Student: The target is a DUF1828 domain-containing protein from Pseudomonadota: MLELTFFDTTSTPKIISVSEHCYERLAEIGFSKKVDYKNNDLTIEGESYSINSVELTEENRKTLLALIEGERQEELEKIFRQIDENPTIKEIRENLFYVKELTEIYKALKAEGNIYFSYE

The starting antibody Fv, numbered sequentially along each chain, is: VH: QVQLVQSGAEVKKPGASVKVSCKGSGYTFDVHGYHWVRQAPGQRLEWIGEINPIFDNIKYNQKFKGRVTLTVDISASTAYMELSSLRSEDTAVYYCARDATSDYDGEVKEIWGQGTLVTVSS VL: DVVMTQSPLSLPVTPGEPASISCRSSQSLLYNNGINRLNWYLQKPGQSPQLLIYGASNRASGVPDRFSGSGSGTDFTLKISRVEAEDVGVYYCMQKGFVQNTFGQGTKVEIK

Predicted complex (target, then binder):
């Protein structure tokens, strides 16, 4: 499953499963390029692993949040245009589902307890 | 049509290396993760590793670390698995798979290649 | 290392009857997002594996609703409500870890 994983140092990691469209769009808007990925040593369930991840510093968090906010704004504008063009039920559901995915990612990035993020 | 097509069967001697290819078509290749799985005759499925091309993120089953190398050629839409220092117990069918994805209807699919038989015999 | 244990390893069935396969994990697969990282696969004779169930209970695309998954934490079950002849093959559970994936031993389902 395409997944975004958020880590803190003390608990089971938080995983967000994303659609193929969401995954492709996150890559295109810059989740792969606008923050530095490194091999970080993370402790997961008492074991240390080297995981390609981003440390969620204040700067990195701001960068990723800005990407998500921009993408949500663009998607809402698309929904508005669709309403004027008599959209199908399928089209509406797809756009709302994507907005929901972006909102889950936004909430995870805002959660200050999350200190690392990986993109699997 | 979304599909993965693997290279043909190989016969190798112990100590040699093999490189199996897995060509994807019908989708954007580089924004997906690719798993490799093998199955020795009569045995369970065994996970080998995963590569994510965009993040250059590679995971290996520790059993194979040091002998297996996963790579991609994005321009050719092809993933590769190379296994070195072959032994008779490496005789297996090797599969590639594109990691599961969800469409907007919530339909999840995972795409598998047809498998590549690698036979290691002296 | 996560160990995955299936039971039974061989399951002869009569078409039209239910079937049930158990999978146990040596570690909890339940994550704090409420999702169990467990998949079920079917490998039909001579074919590649196919995903049946993801997240312990969600059917993959094109999988008939006679297949259902249940369980949480360390104990999981795959059920087939009415077995059909095309359901023969080997069923695998798999845990999806952050750094490794692990399959169970497999359960061979065959017509008796």
């Amino acid at each position: 499953m395409l997944e975004l994983t958020f880590f803190d140092t003390t608990s089971t990691p938080k995983i967000i499963s994303v659609s193929e469209h969401c995954y492709e769009r996150l890559a295109e808007i810059g989740f792969s390029k606008k923050v530095d990925y490194k091999n970080n040593d993370l402790t997961i369930e008492g074991e240390s692993y080297s995981i390609n991840s981003v440390e969620l510093t204040e700067e990195n968090r701001k960068t990723l949040l800005a990407l998500i906010e921009g993408e949500r704004q663009e998607e809402l504008e698309k929904i508005f245009r669709q309403i004027d063009e008599n959209p199908t039920i399928k089209e509406i559901r797809e756009n709302l589902f994507y907005v929901k995915e972006l909102t889950e990612i936004y909430k995870a990035l805002k959660a200050e307890g999350n200190i690392y993020f990986s993109y699997e | 049509q979304v599909q993965l097509v693997q290279s043909g069967a190989e016969v190798k001697k112990p100590g040699a290396s093999v490189k199996v290819s897995c060509k994807g078509s019908g989708y954007t290749f580089d924004v997906h993760g690719y798993h490799w799985v093998r199955q020795a005759p009569g045995q369970r499925l065994e996970w080998i590793g995963e590569i994510n091309p965009i993040f250059d993120n590679i995971k290996y089953n520790q059993k194979f670390k040091g002998r297996v190398t996963l790579t991609v050629d994005i321009s050719a839409s092809t993933a590769y698995m190379e296994l070195s220092s072959l032994r008779s117990e490496d005789t297996a069918v090797y599969y590639c798979a594109r990691d599961a994805t969800s469409d907007y209807d919530g339909e999840v699919k995972e795409i598998w290649g047809q498998g590549t038989l690698v036979t290691v015999s002296s | 290392d996560v160990v995955m244990t299936q039971s039974p390893l061989s399951l002869p069935v009569t078409p039209g009857e239910p079937a049930s396969i158990s999978c146990r994990s040596s570690q909890s697969l339940l994550y704090n997002n409420g999702i169990n990282r467990l998949n079920w696969y079917l490998q039909k004779p001579g074919q590649s594996p196919q995903l049946l169930i993801y997240g312990a209970s969600n059917r993959a695309s094109g999988v008939p609703d006679r297949f259902s998954g249940s369980g949480s934490g360390t104990d999981f079950t795959l059920k087939i409500s009415r077995v059909e002849a095309e359901d023969v093959g080997v069923y695998y559970c798999m845990q999806k870890g952050f750094v490794q994936n692990t399959f169970g031993q497999g359960t061979k389902v065959e017509i008796k």

Tutor: Every structure and outcome here comes from prediction rather than measurement.

Student: VH His32 packs against target Glu20 and hydrogen-bonds to it. Does H32Q leave binding intact?

Tutor: No, it is predicted to impair binding, and no reliable pose emerges. Glutamine can still hydrogen-bond, so the missing ring may be what matters.

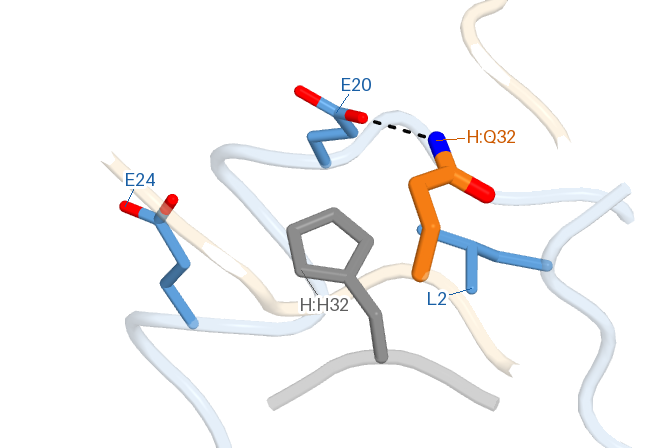
VH H32Q, with the old side chain gray, the new one orange, and target Leu2, Glu20 and Glu24 blue. Only one of the repeated predictions is pictured each time, with dashes for its possible hydrogen bonds; the text counts only contacts that most of the models share.

Student: VL Gln27 only grazes target Glu45. How should Q27R affect complex formation?

Tutor: It is predicted to leave it about the same. Arginine hydrogen-bonds to target Tyr49, but packing on target Met1 and Ile51 is lost elsewhere, perhaps cancelling the gain. The starting design remains our reference.

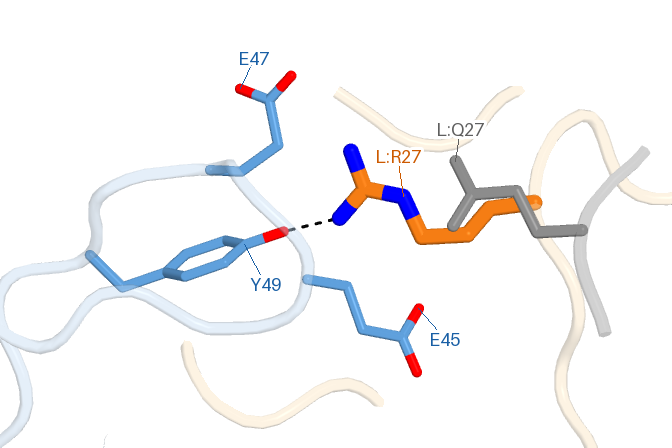
VL Q27R with target Glu45, Glu47 and Tyr49.

Student: VH Arg98 forms a salt bridge with target Glu20, while VH Tyr104 hydrogen-bonds to target His21 and packs against it and Glu94. What's the verdict on R98Q+Y104I?

Tutor: Unfavourable, with weaker predicted binding and an uncertain pose. Losing either the positive charge or the phenol ring could be responsible.

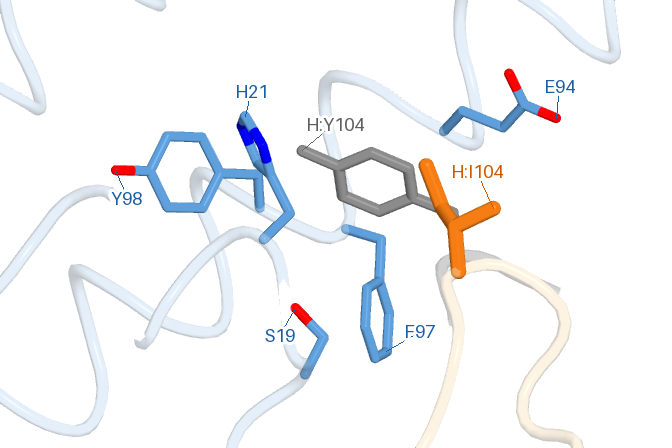
VH Y104I with target His21, Glu94 and Phe97.

Student: Could VH R98S + VL G97L give a tighter hold? It replaces the same arginine, plus a glycine without steady target contact.

Tutor: No, the modelled hold is looser, with no dependable pose. Both variants lacking VH Arg98 suffer, which suggests its salt bridge matters, though neither isolates it.

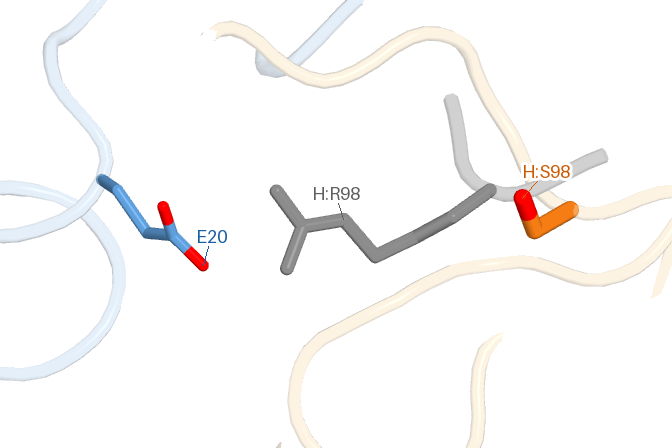
VH R98S with target Glu20.

Student: VH Phe55 lies against target Phe31, Ser32, Tyr37 and Tyr119, and VL Asn32 hydrogen-bonds to the target backbone at Thr12 and Lys14. Does VH F55Y + VL N32I retain less affinity than the reference?

Tutor: Yes, it is expected to retain less, and its placement is unresolved. The added hydroxyl may crowd an aromatic patch, or isoleucine's inability to form side-chain hydrogen bonds may be the cost.

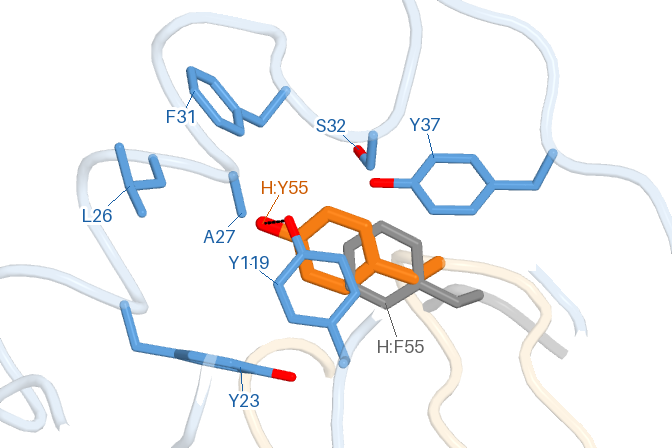
VH F55Y with target Phe31, Ser32, Tyr37 and Tyr119.

Student: VH Asp103 has no consistent target contact, while VL Asn33 touches target Ile15 and hydrogen-bonds to its backbone. Does VH D103Y + VL N33F leave binding intact?

Tutor: No, computed binding weakens, without a trustworthy pose. Phenylalanine's ring cannot supply that hydrogen bond, though the new tyrosine could also be responsible.

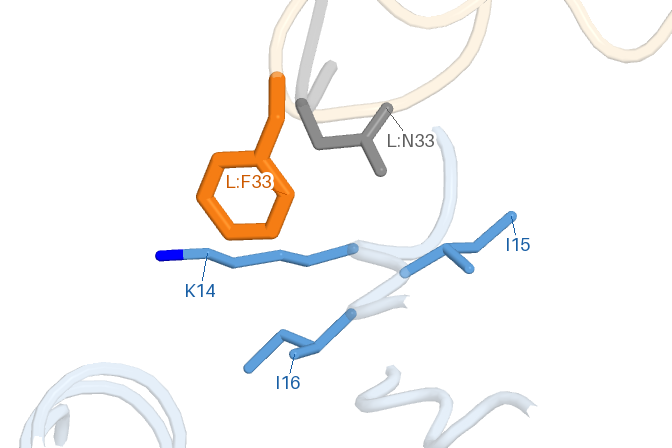
VL N33F, laid onto the reference's pose, with target Lys14, Ile15 and Ile16.

Student: VH Thr101 touches target Leu2 and Glu20, hydrogen-bonding to the latter. Predict the effect of T101M on complex formation.

Tutor: It is predicted to be disfavoured. There is no clear pose to inspect, but methionine may be too long for this spot.

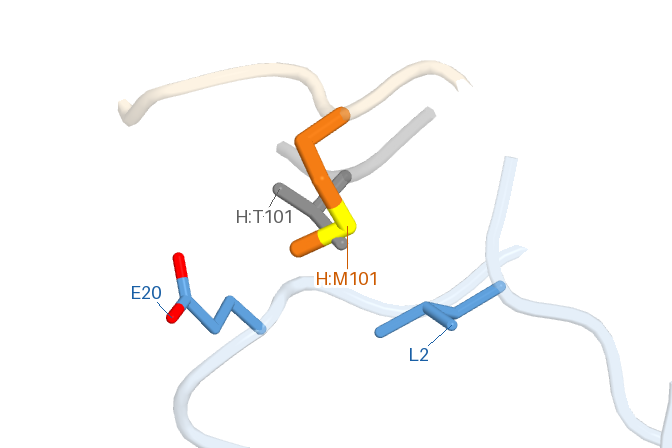
VH T101M with target Leu2 and Glu20.

Student: What's the verdict on VH H32Y+D99N + VL N32S+V99T? In the reference, VH His32 bonds to target Glu20, VH Asp99 to target Met1's backbone, and VL Asn32 to the backbone of target Thr12 and Lys14. VL Val99 rests on target Tyr49 and Ile51.

Tutor: Favourable: predicted binding improves, and this becomes the reference. VH Tyr32 hydrogen-bonds to target Glu20 and Glu24 and packs against Leu2. VL Ser32 bonds to the backbone of target Thr12 and Pro13. VH Asn99 makes only glancing contact, and VL Thr99 keeps target Tyr49. Elsewhere, VH Ala100 gains packing against target Met1, and VL Phe98 against target Phe7. Tyrosine's longer reach and serine's compact hydroxyl plausibly help, but no single mutation can take the credit.

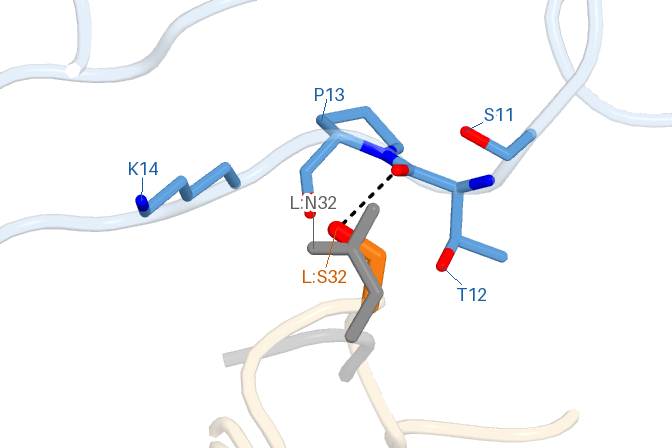
VL N32S with target Thr12, Pro13 and Lys14.

Student: VL Lys96 hydrogen-bonds to the backbone of target Met1. Could K96N tighten the hold?

Tutor: No, the predicted hold is far looser, and the pose is uncertain. Asparagine is shorter and uncharged, so it probably cannot secure the target's N-terminal segment as lysine does.

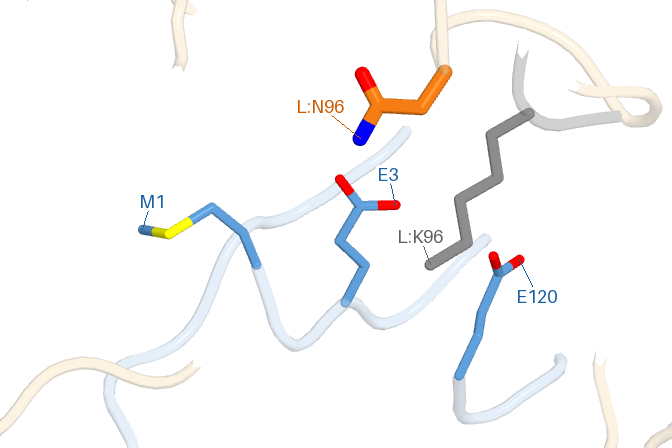
VL K96N with target Met1, Glu3 and Glu120.

Student: VH Phe55 contacts target Ser32, Tyr37 and Tyr119. VH Ala100 touches target Met1 and pairs backbone to backbone with Leu2. Does F55T+A100W retain less affinity?

Tutor: Yes, far less by prediction, with no settled pose. Threonine may leave the aromatic patch underfilled, and tryptophan may obstruct the close backbone pairing.

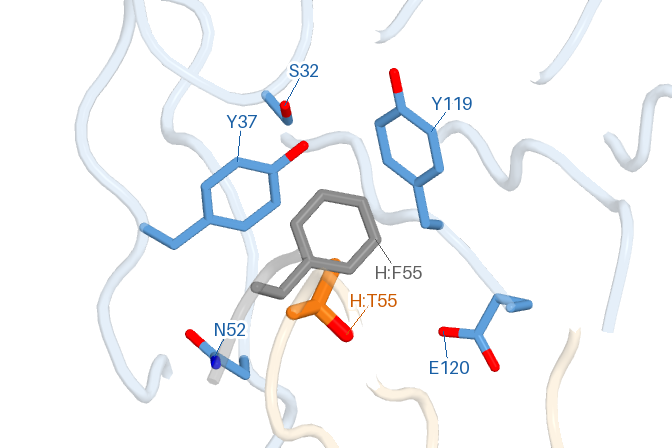
VH F55T with target Ser32, Tyr37 and Tyr119.

Student: VH Ile54 touches target Ser32, and VH Ser102 shares a backbone hydrogen bond with target Glu20. Does I54E+S102M leave binding intact?

Tutor: Yes, and it improves the modelled binding, making this the reference. VH Glu54 hydrogen-bonds to target Ser32 and packs against it and Ala27. VH Met102 keeps the backbone bond and adds packing on target Val18 and Ser19. VH Val31 trades its packing for a backbone hydrogen bond to target Tyr23. A polar partner for target Ser32, the surface methionine buries, or both could explain the gain.

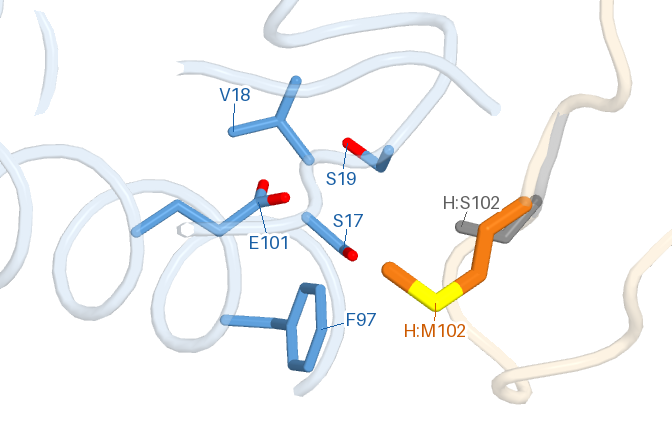
VH S102M with target Val18, Ser19 and Phe97.

Student: VH Phe55 sits on its aromatic patch, and VL Phe98 on target Phe7, Pro13, Ile44, Tyr49 and Ile51. What does VH F55W + VL F98T do to complex formation?

Tutor: It is predicted to disfavour it strongly. Tryptophan keeps the patch, reaches target Phe31 and hydrogen-bonds to target Tyr23, whereas threonine retains only target Ile44. Uncovering that hydrophobic surface seems the likelier cause, although tryptophan's bulk may contribute.

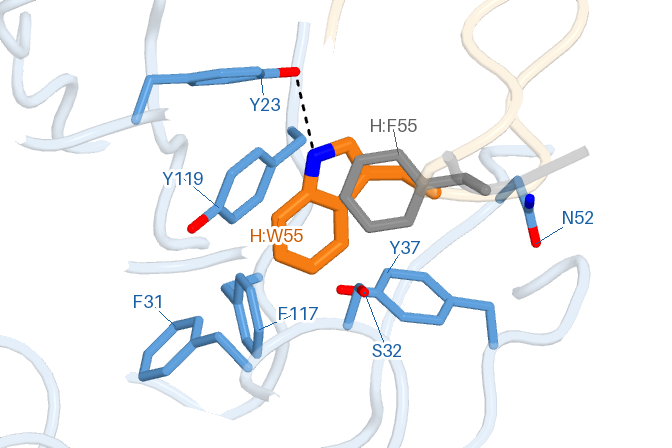
VH F55W with target Tyr23, Phe31, Tyr37 and Tyr119.

Student: VH Asp56 makes no lasting contact with the target. What's the verdict on D56N?

Tutor: Favourable: computed binding improves, and the mutation joins the reference. Asparagine makes no steady contact either, so the contacts don't explain it. Removing a negative charge might ease repulsion from this acidic target.

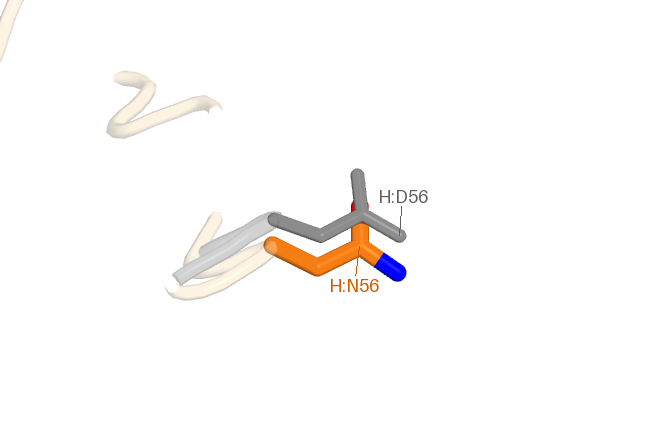
VH D56N, with no target residue close enough to be drawn.

Student: VH Pro53 has no steady target partner, and VH Thr101 packs against target Leu2 and Glu20. Could P53V+T101G tighten the hold?

Tutor: Yes, a tighter hold is predicted, and this becomes the reference. Valine also lacks a steady partner, and glycine only brushes those target residues. However, VH Val31 now packs against target Ala27, and the backbone of VH Asn56 hydrogen-bonds to target Asn52. Either mutation may free its loop to settle closer. Alongside T101M, this suggests that VH position 101 prefers little bulk.

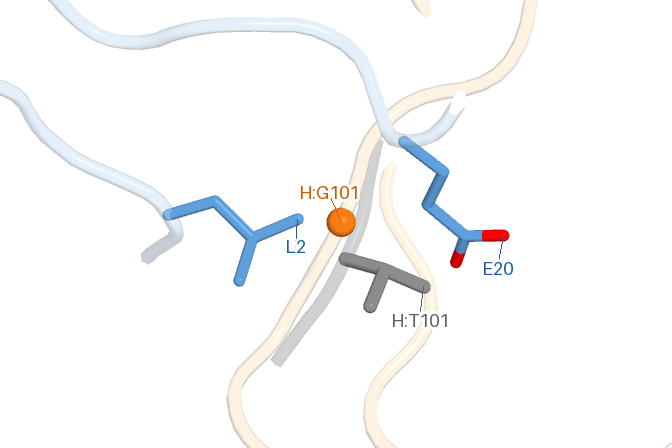
VH T101G with target Leu2 and Glu20.

Student: VH Tyr32 lies against target Leu2, Tyr23 and Glu24, hydrogen-bonding to the last. VH Phe55 covers target Ala27, Ser32, Tyr37 and Tyr119. Does Y32D+F55T retain less affinity?

Tutor: Yes, much less is expected, and no convincing pose appears. Both rings are gone, and aspartate would bring a negative charge near target Glu20 and Glu24. Lost packing and repulsion are both plausible causes.

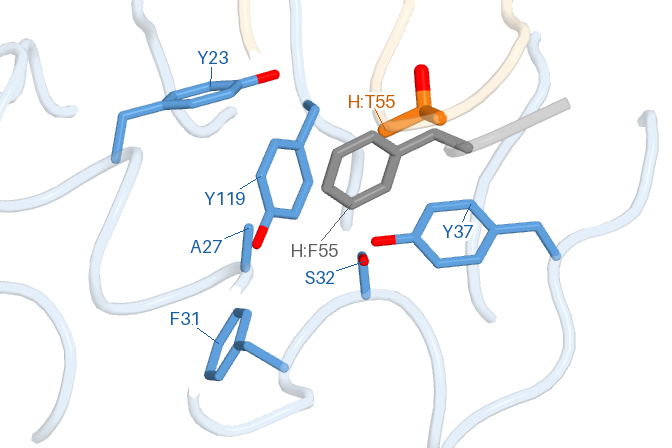
VH F55T with target Ala27, Ser32, Tyr37 and Tyr119.

Student: Does VH F55M, replacing only that phenylalanine on the same patch, leave binding intact?

Tutor: No, it impairs predicted binding. Methionine keeps target Ser32, Tyr37 and Tyr119 but loses Ala27, and the bond from VH Asn56 to target Asn52 disappears. A flexible hydrophobic chain apparently fits these tyrosines less well than a flat ring.

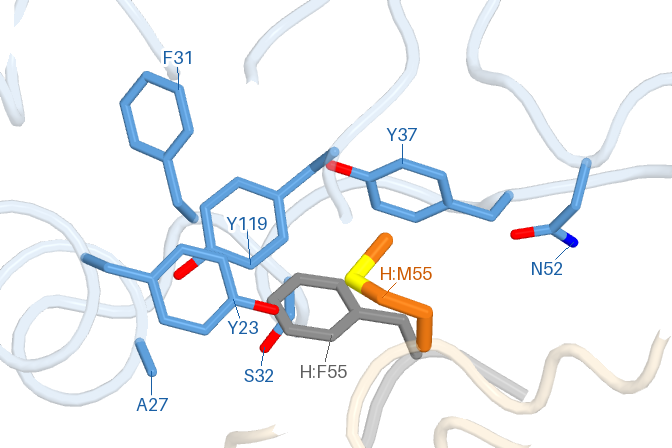
VH F55M with target Ala27, Tyr37, Asn52 and Tyr119.

Student: Which design comes out best overall?

Tutor: The one carrying VH H32Y+P53V+I54E+D56N+D99N+T101G+S102M and VL N32S+V99T, predicted to bind far better than the start: VH: QVQLVQSGAEVKKPGASVKVSCKGSGYTFDVYGYHWVRQAPGQRLEWIGEINVEFNNIKYNQKFKGRVTLTVDISASTAYMELSSLRSEDTAVYYCARNAGMDYDGEVKEIWGQGTLVTVSS VL: DVVMTQSPLSLPVTPGEPASISCRSSQSLLYSNGINRLNWYLQKPGQSPQLLIYGASNRASGVPDRFSGSGSGTDFTLKISRVEAEDVGVYYCMQKGFTQNTFGQGTKVEIK

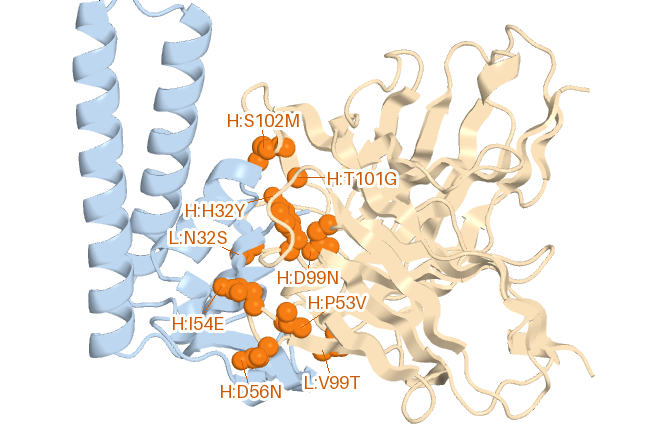
The whole final complex, with the target pale blue, the binder pale orange and side chains that differ from the start as orange spheres.

Student: What does this target want from a binder?

Tutor: The predictions favour phenylalanine at VH 55, against target Tyr37 and Tyr119, and a long, positive lysine at VL 96, reaching target Met1's backbone. Single mutations support both. Combined mutations point, less firmly, to VH Tyr32 beside target Glu24, VH Arg98 paired with target Glu20, VH Tyr104 on target His21, and VL Phe98 on the hydrophobic surface around target Ile44.

They also favour small polar residues at VL 32 and 33 for bonding to the target's backbone, and a neutral asparagine over aspartate at VH 56. VH Glu54, which ends up salt-bridged to target Lys33, VH Gly101 and VH Met102 all belong to improved variants, though none appears alone.

Avoid shrinking the aromatic anchors, removing the positive charges at VH 98 and VL 96, adding bulk at VH 101 or possibly VH 100, and placing an acid at VH 32 beside the target's glutamates.